# Substitutions in a minibinder against a Crp/Fnr family regulator

The starting design was a 66-residue minibinder that laid two helices against a largely helical surface of a Crp/Fnr family transcriptional regulator from Pseudomonadota. All structures and binding outcomes described here were computed, not measured.

Target sequence: MSNALENMLRESLWARALTSEELDRVVQESHERAVPAGGFVVRRGEPADHWVGVMDGLLKMSVSLPDGRVSTFTGVTAGGWSGEGSLLSPGCWRYDGVALRPTRVACIPRHSFERLLASNIEFNRFLLLHINARLSLFIGLMEFDRLLGPDARVARCLASLFDPILYPRADRFVRLSQDEIGLLSAVSRQRANRALHALQRDGLLRVEHGGVEVLDLAGLRNYSGEATTAGRGPDPEALPGELVSPPSPRWP

Starting binder sequence: RRRGGGDDDEDEEARQRDDRTLDIAFAATQAFRREFKEDPGITPADVIAFMRALKDFFYSNDVVIR

Backbone model:
């Protein structure tokens, strides 16, 4: 057991819902995997046998429906957890999780996840909060993407990385390359570059070496890509969903 | 061949259906969370049943959540 794995597990938001004994047991049962860039952390059709947390690196989760319906593209950065939906019932992964750069993941075995799910009501409370945050994020992505072009897709992709439940280690400086932003936003590198320059021109972010500094998160969340003015029009003060903030393990 | 830029009525109807499905799921989850705060009799089994029903709802509408 590496110190990094143990720290990742103990510092996660869901760990606050556990007793010391429960958490110690999860730490003992868990393992880490190192996956090279381009490698699969999870692969569609394989047994869903663990819950995934990113210790370091970057993971892209994507899904394709058989009939061409909605495909979800999301990034999981360090501190983020994903895959819980596939563990709620027996079965296989229904999507791919691909490392966009060398990535280390924490793997909590399915049996550990199921034990917590069956016996710890506060862990259940966290999972509902986490699922609700994911739905809110996805709804926002669908609404803006439908009405807006590539600039809005990039803006919303970047903004999505600041949800306090899904990305508790978010930093104003987003360490993503323009290639990575394109992959996560489902636009070409060239379109991602143009989007970033437009967003910078509007004062919403600054393109820097090694990443992007977010200057106006609310502006990114509500970016329309058309007739944009400084300050923008009326803005929902918060994301859909009543709970976007506090990291308390005793969710109300 | 690449999907995109089609702008057919079928594409728009599919998007509207997905939006409704997601909106319903969000509202149901919010409602369940409110009831959960106020009802000390809710058990892990109840929460598991809710989350599985949510998954089944997505399956019947061909939407997959992670």
């Amino acid at each position: 057991m590496s110190n990094a794995l143990e720290n990742m597990l103990r510092e996660s938001l869901w760990a606050r819902a556990l007793t010391s004994e429960e958490l110690d047991r999860v730490v003992q049962e868990s393992h880490e995997r190192a996956v090279p860039a381009g490698g699969f952390v999870v692969r569609r059709g394989e047994p869903a046998d663990h819950w995934v947390g990113v210790m370091d690196g970057l993971l892209k989760m994507s899904v394709s429906l058989p009939d061409g319906r909605v495909s979800t593209f999301t990034g999981v950065t360090a501190g983020g957890w994903s895959g819980e939906g596939s563990l709620l019932s027996p079965g296989c992964w229904r999507y791919d999780g691909v490392a966009l750069r060398p990535t280390r993941v924490a793997c909590i075995p399915r049996h550990s996840f199921e034990r917590l799910l069956a016996s710890n009501i506060e862990f259940n409370r966290f999972l509902l909060l986490h699922i609700n945050a994911r739905l809110s994020l996805f709804i926002g992505l669908m609404e803006f993407d439908r009405l807006l072009g590539p600039d809005a897709r990039v803006a919303r992709c970047l903004a999505s990385l600041f949800d306090p439940i899904l990305y508790p280690r978010a930093d104003r400086f987003v360490r993503l390359s323009q290639d990575e932003i394109g992959l996560l936003s489902a636009v070409s590198r060239q379109r991602a570059n143009r989007a970033l320059h437009a967003l910078q021109r509007d004062g919403l972010l600054r393109v820097e070496h090694g990443g992007v500094e977010v200057l106006d998160l609310a502006g990114l969340r509500n970016y329309s890509g058309e007739a944009t003015t400084a300050g923008r029009g009326p803005d929902p003060e918060a994301l859909p969903g009543e709970l976007v903030s506090p990291p308390s393990p005793r969710w109300p | 061949r690449r999907r995109g830029g089609g702008d057919d009525d079928e594409d728009e109807e599919a998007r509207q259906r997905d939006d409704r499905t997601l909106d319903i799921a969000f509202a149901a989850t919010q409602a369940f969370r409110r009831e959960f705060k106020e009802d000390p009799g809710i058990t892990p089994a109840d929460v598991i049943a809710f989350m599985r029903a949510l998954k089944d709802f997505f399956y019947s509408n061909d939407v997959v959540i992670r």

Binder helix 1 ran along target L128, L135, I139 and M142. Helix 2 covered target L88, L117 and I131, and the binder's C-terminal tail reached toward target Y95 and R134. Each trial was compared with the baseline, the best design up to that point. Residues belong to the binder unless labelled as the target's.

## Trial 1: I42E

I42E, in the loop between the helices, was predicted to impair binding. The isoleucine had only grazed target I121, yet the variant could not be placed reliably on the target. A charge may be unwelcome beside that nonpolar residue, although so light a contact explains little.

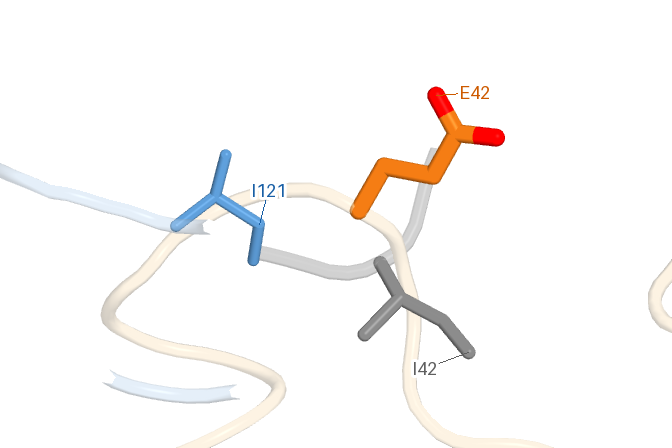
I42E beside target I121, with the old side chain in gray, the new one in orange and the target in blue. Here and below, any dashes link polar atoms that lie close in one sampled model; some don't hold up in repeat predictions, and the text doesn't count them.

## Trial 2: L22I, R34N, K37I and T43L

The variant carrying L22I, R34N and K37I in helix 1 and T43L in the loop was predicted to bind worse. L22 had rested against target F138, I139 and M142, while the other three made marginal contact at most. No dependable binding arrangement emerged. Reshaping the side chain at position 22 was a plausible cause, but was not tested alone.

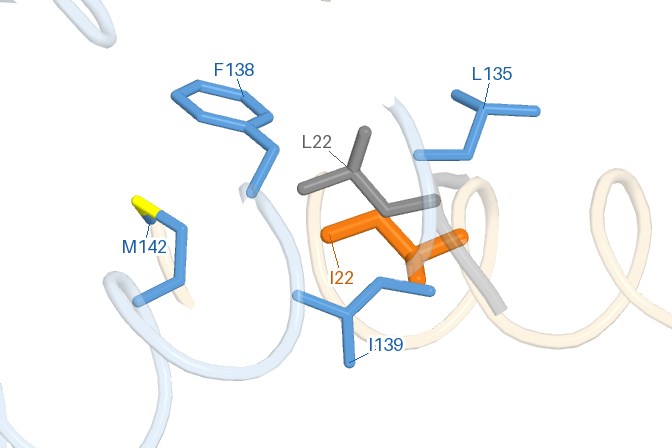
L22I overlaid on the baseline pose, with target L135, F138, I139 and M142.

## Trial 3: L22E

With L22E, the binder was predicted to bind more weakly. Its placement became uncertain, probably because glutamate is costly to bury in the hydrophobic patch of target F138, I139 and M142. The starting design remained the baseline.

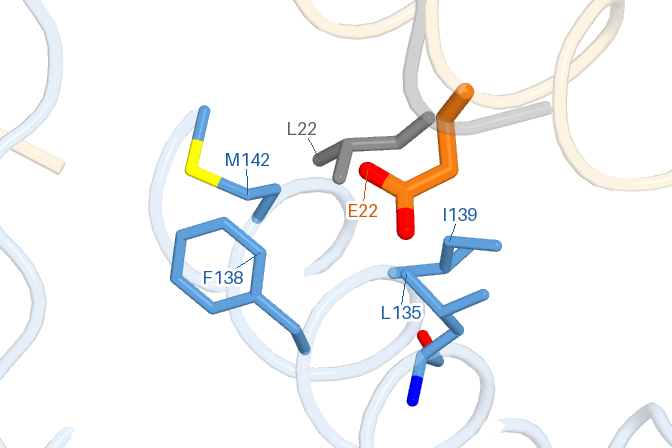
L22E superimposed on the baseline pose, near target F138, I139 and M142.

## Trial 4: R17E, K37M, T43W and L54A

Together, R17E, K37M, T43W and L54A, spread over both helices and their connecting loop, were predicted to impair binding. R17 had sat near the like charge of target R69. K37 had brushed target R125, T43 target I121, and L54 target I131 and L135. The variant had no well-defined position on the target, and these sparse contacts did not reveal why.

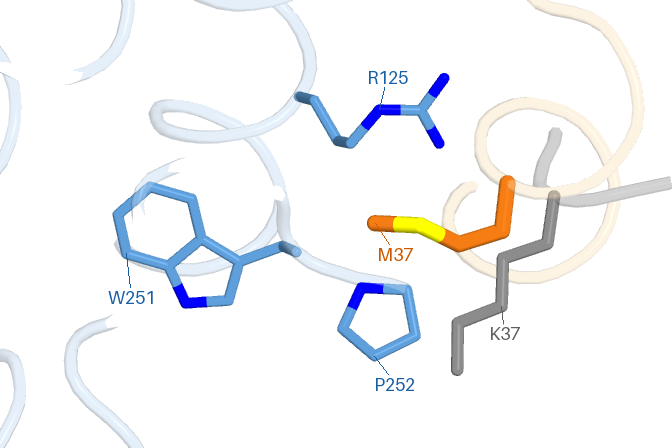
K37M laid onto the baseline pose, with target R125, W251 and P252.

## Trial 5: D19L

D19L, in helix 1, was predicted to improve binding greatly and became part of the baseline. The aspartate had scarcely reached target M142 and R146, whereas leucine settled against target I139 and E143. It probably extended the hydrophobic face around L22 while removing a negative charge near target E143. Elsewhere, R15 gained a hydrogen bond to the backbone of target M142, and M51 reached target L117.

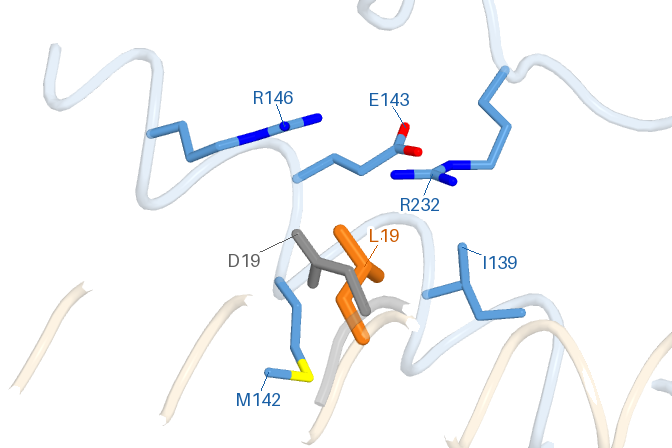
D19L with target I139, M142, E143 and R146.

## Trial 6: D23R

One helical turn along, D23R gave a design predicted to bind more tightly, and it was kept. The aspartate had formed a salt bridge with target R232. Arginine instead paired with target E143 and lay across target I139. Its long aliphatic stem and positive tip appeared to suit a spot where nonpolar surface meets an acidic residue.

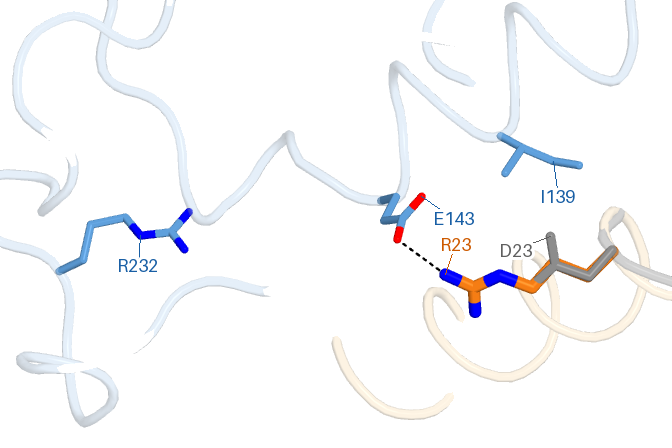
D23R with target I139, E143 and R232.

## Trial 7: D18T, R33M and R66G

D18T and R33M in helix 1, with R66G at the C-terminus, were predicted to improve binding, and all were carried forward. T18 still touched target M142, and M33 still met target L128, L129 and N132. R66 had leaned on target F73 and Y95, close to the positive target R134. G66 used its backbone to hydrogen-bond with target G83 and Y95. The binder shifted, and M51 lost contact with target L117. Removing charges from nonpolar or like-charged surroundings may have helped, but no single substitution could be credited.

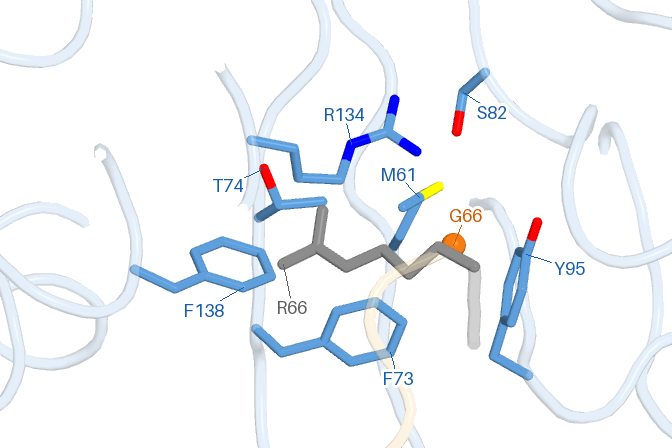
R66G with target M61, F73, Y95 and R134.

## Trial 8: R23K

R23K left predicted binding about the same, so arginine stayed. Lysine preserved both the contact with target I139 and the salt bridge to target E143, although V64 moved off target F73. Either long, positive side chain seemed adequate here.

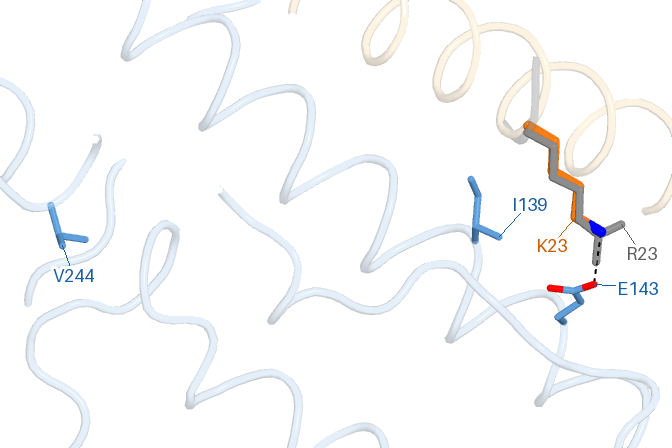
R23K beside target I139 and E143.

## Trial 9: F26L, K37D, K55F and F58L

A variant with F26L and K37D in helix 1 and K55F and F58L in helix 2 was predicted to bind better and became the baseline. L26 held onto target L135 and I139 but gave up target N132, S136 and L243. D37 formed a salt bridge with target R125, where lysine had made no lasting contact.

F55 traded lysine's hydrogen bonds to target G85 and S89 for packing against target G85, L88 and I131. Position 58 lost its contact with target L135, while the I65 backbone gained a hydrogen bond to target R134. The new charge pair and nonpolar packing may have outweighed the losses, though their effects were not separated.

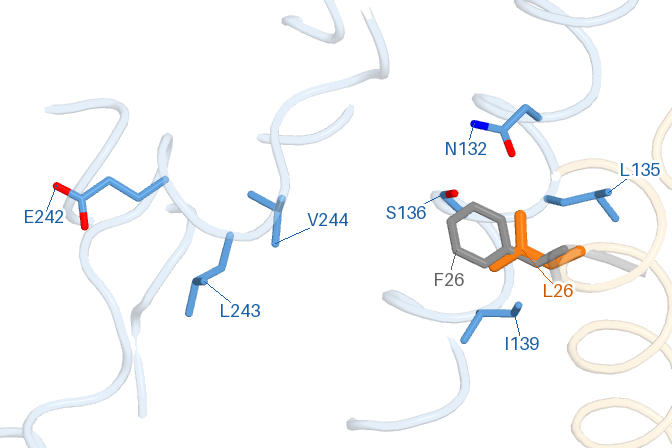
F26L with target N132, L135, S136, I139 and L243.

## Trial 10: D11E, F32Y, I42V and I48V

The conservative set D11E, F32Y, I42V and I48V made little difference to predicted binding and was not kept. In helix 1, the longer E11 reached a salt bridge with target R146, and Y32 stayed on target L128. V42 still skimmed target I121, and V48 in helix 2 retained target L117. Contacts gained by L58, D62 and V64 came with the loss of the hydrogen bond from G66 to target Y95.

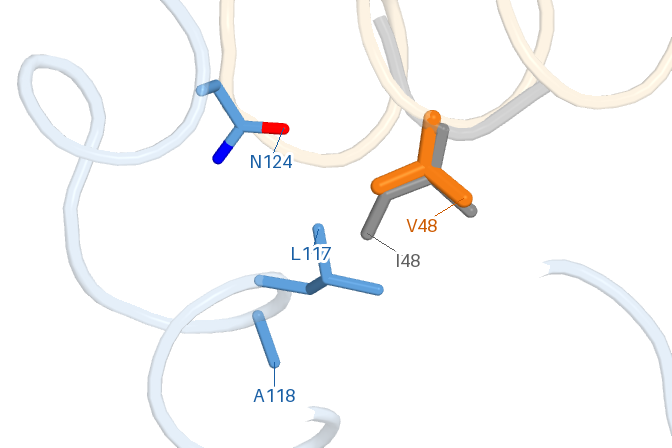
I48V with target L117, A118 and N124.

## Trial 11: F32H, I42T and P44I

With F32H, I42T and P44I, the design was predicted to bind about as well as the baseline, which stood. H32 maintained contact with target L128, while T42 lost the faint touch on target I121. At the start of helix 2, I44 added target S119 and N120 to proline's contacts with target A118 and I121. These positions appeared to tolerate some variety in uncharged side chains.

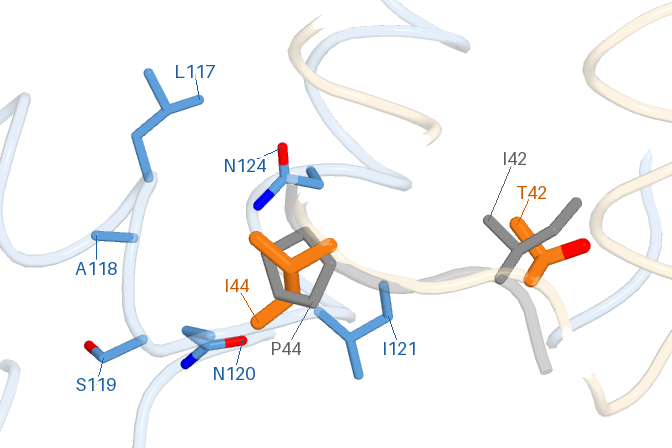
P44I and I42T near target A118, S119, N120 and I121.

## Trial 12: R15Y, I48K and F55L

R15Y in helix 1, plus I48K and F55L in helix 2, was predicted to neither improve nor impair binding, and the baseline was retained. Y15 kept the hydrogen bond to target M142 and replaced a like-charge approach to target R146 with packing. K48 still lay against target L117, presumably through its aliphatic stem. L55 covered target G85 and L88 but fell short of target I131. Gains and losses may have cancelled.

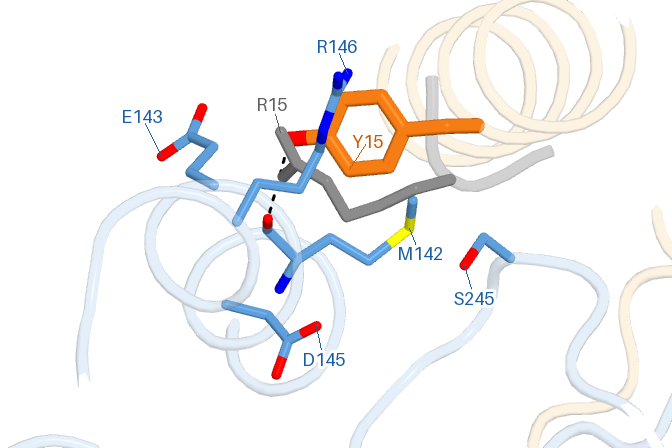
R15Y with target M142, E143, D145 and R146.

## Trial 13: F36L

Predicted binding was essentially unchanged by F36L, late in helix 1, and phenylalanine stayed. Leucine kept target I121 and R125 but no longer reached target L128, while L58 picked up target L135. The aromatic ring seemed dispensable, perhaps because several other residues also covered target L128.

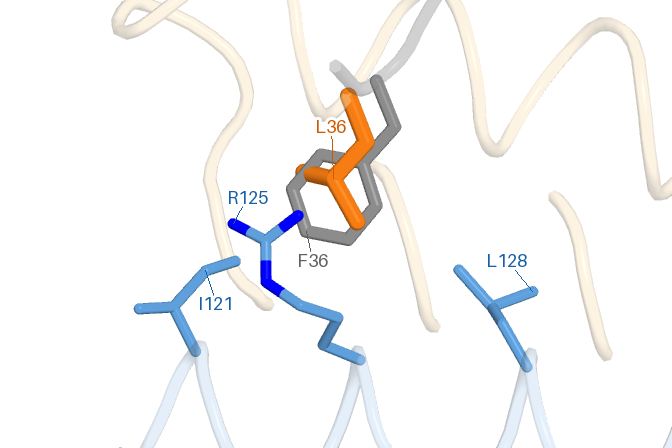
F36L with target I121, R125 and L128.

## Trial 14: R15I, T18A, F36L and P44N

The combination of R15I, T18A, F36L and P44N was predicted to bind about as tightly as the baseline and was set aside. I15 and A18 both touched target M142, though the hydrogen bond from position 15 disappeared. L36 retained only target R125. N44 added hydrogen bonds to the backbone of target A118 and I121, possibly compensating as the binder shifted.

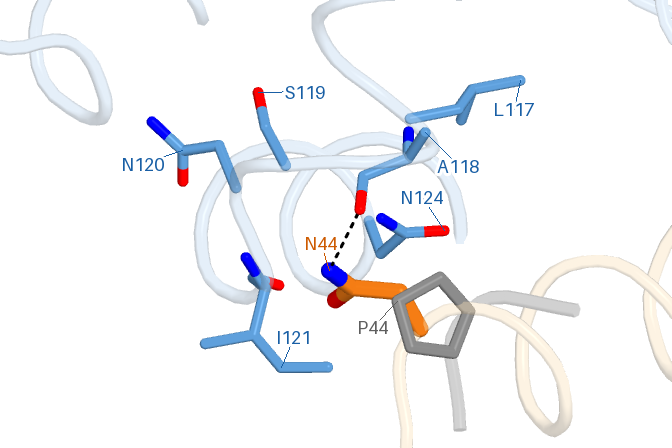
P44N with target A118, S119, N120 and I121.

## Trial 15: V64L

In the tail, V64L had no appreciable effect on predicted binding and was not adopted. Valine had contacted target F73 and Y95, whereas leucine met target V63 and F73, apparently an even exchange of nonpolar contacts.

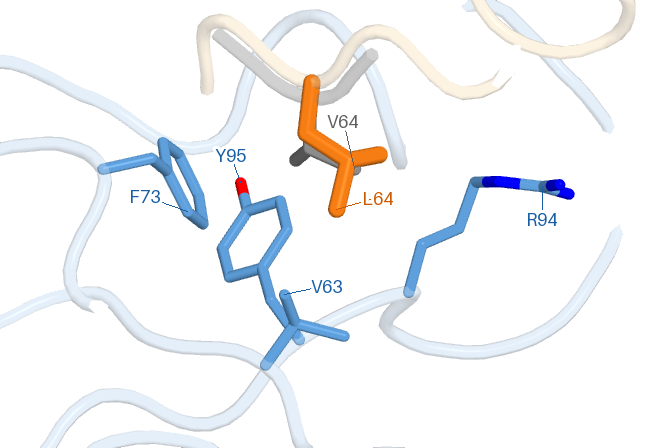
V64L with target V63, F73, R94 and Y95.

## Trial 16: L26V, R52Q and G66L

L26V, R52Q and G66L were predicted to leave binding much as it was, so the baseline held. V26 retained target L135 and I139, and Q52 in helix 2 preserved the hydrogen bond to the backbone of target L88. L66 kept glycine's backbone hydrogen bonds and added packing with target M61, T74, S82, Y95 and R134, while I65 lost its hydrogen bond to target R134. The backbone at position 66 may have mattered more than side-chain bulk.

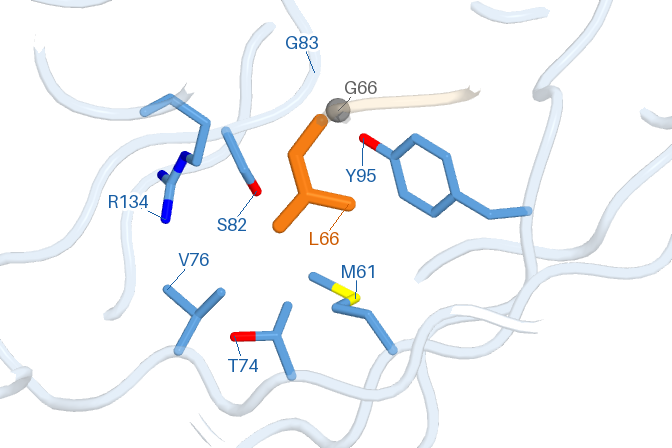
G66L with target M61, T74, S82, Y95 and R134.

## The final design

The best design came from trial 9 and was predicted to bind far better than the start, with a confidently modelled interface. It carried D18T, D19L, D23R, F26L, R33M, K37D, K55F, F58L and R66G.

Final binder sequence: RRRGGGDDDEDEEARQRTLRTLRIALAATQAFMREFDEDPGITPADVIAFMRALFDFLYSNDVVIG

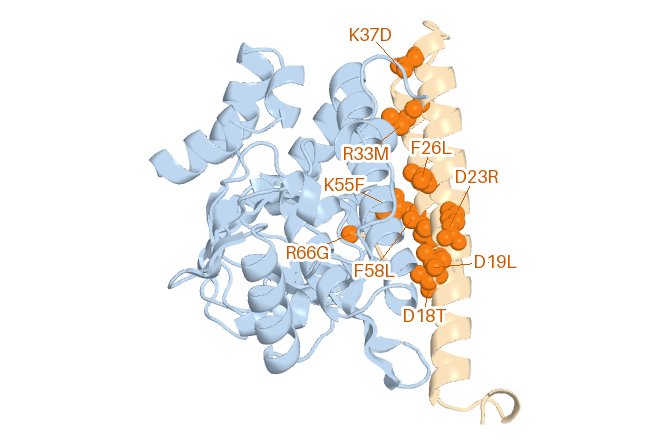
The final complex, with the target in pale blue, the binder in pale orange and side chains that differ from the start as orange spheres.

## What this target wants from a binder

The predictions favored a continuous hydrophobic face. L19, L22 and L26 covered the target helix around L135, F138 and I139, with leucine at 19 giving the clearest predicted gain. F32, M33, F36, V47, F50 and M51 surrounded target L128, and F55 met target L88 and I131.

Around that face, the favored designs matched charges, with arginine or lysine at 23 for target E143 and aspartate at 37 for target R125, the latter tested only in combination. An uncharged residue at 66 hydrogen-bonded through its backbone to target G83, E84 and G85. Positions 15, 32, 36, 44, 48 and 64 accepted alternatives, and extra contacts alone did not ensure tighter predicted binding.

The predictions argued against acidic residues at 19, 22, 23 and 42. More tentatively, they disfavored isoleucine at 22 and a positive side chain beside target R134.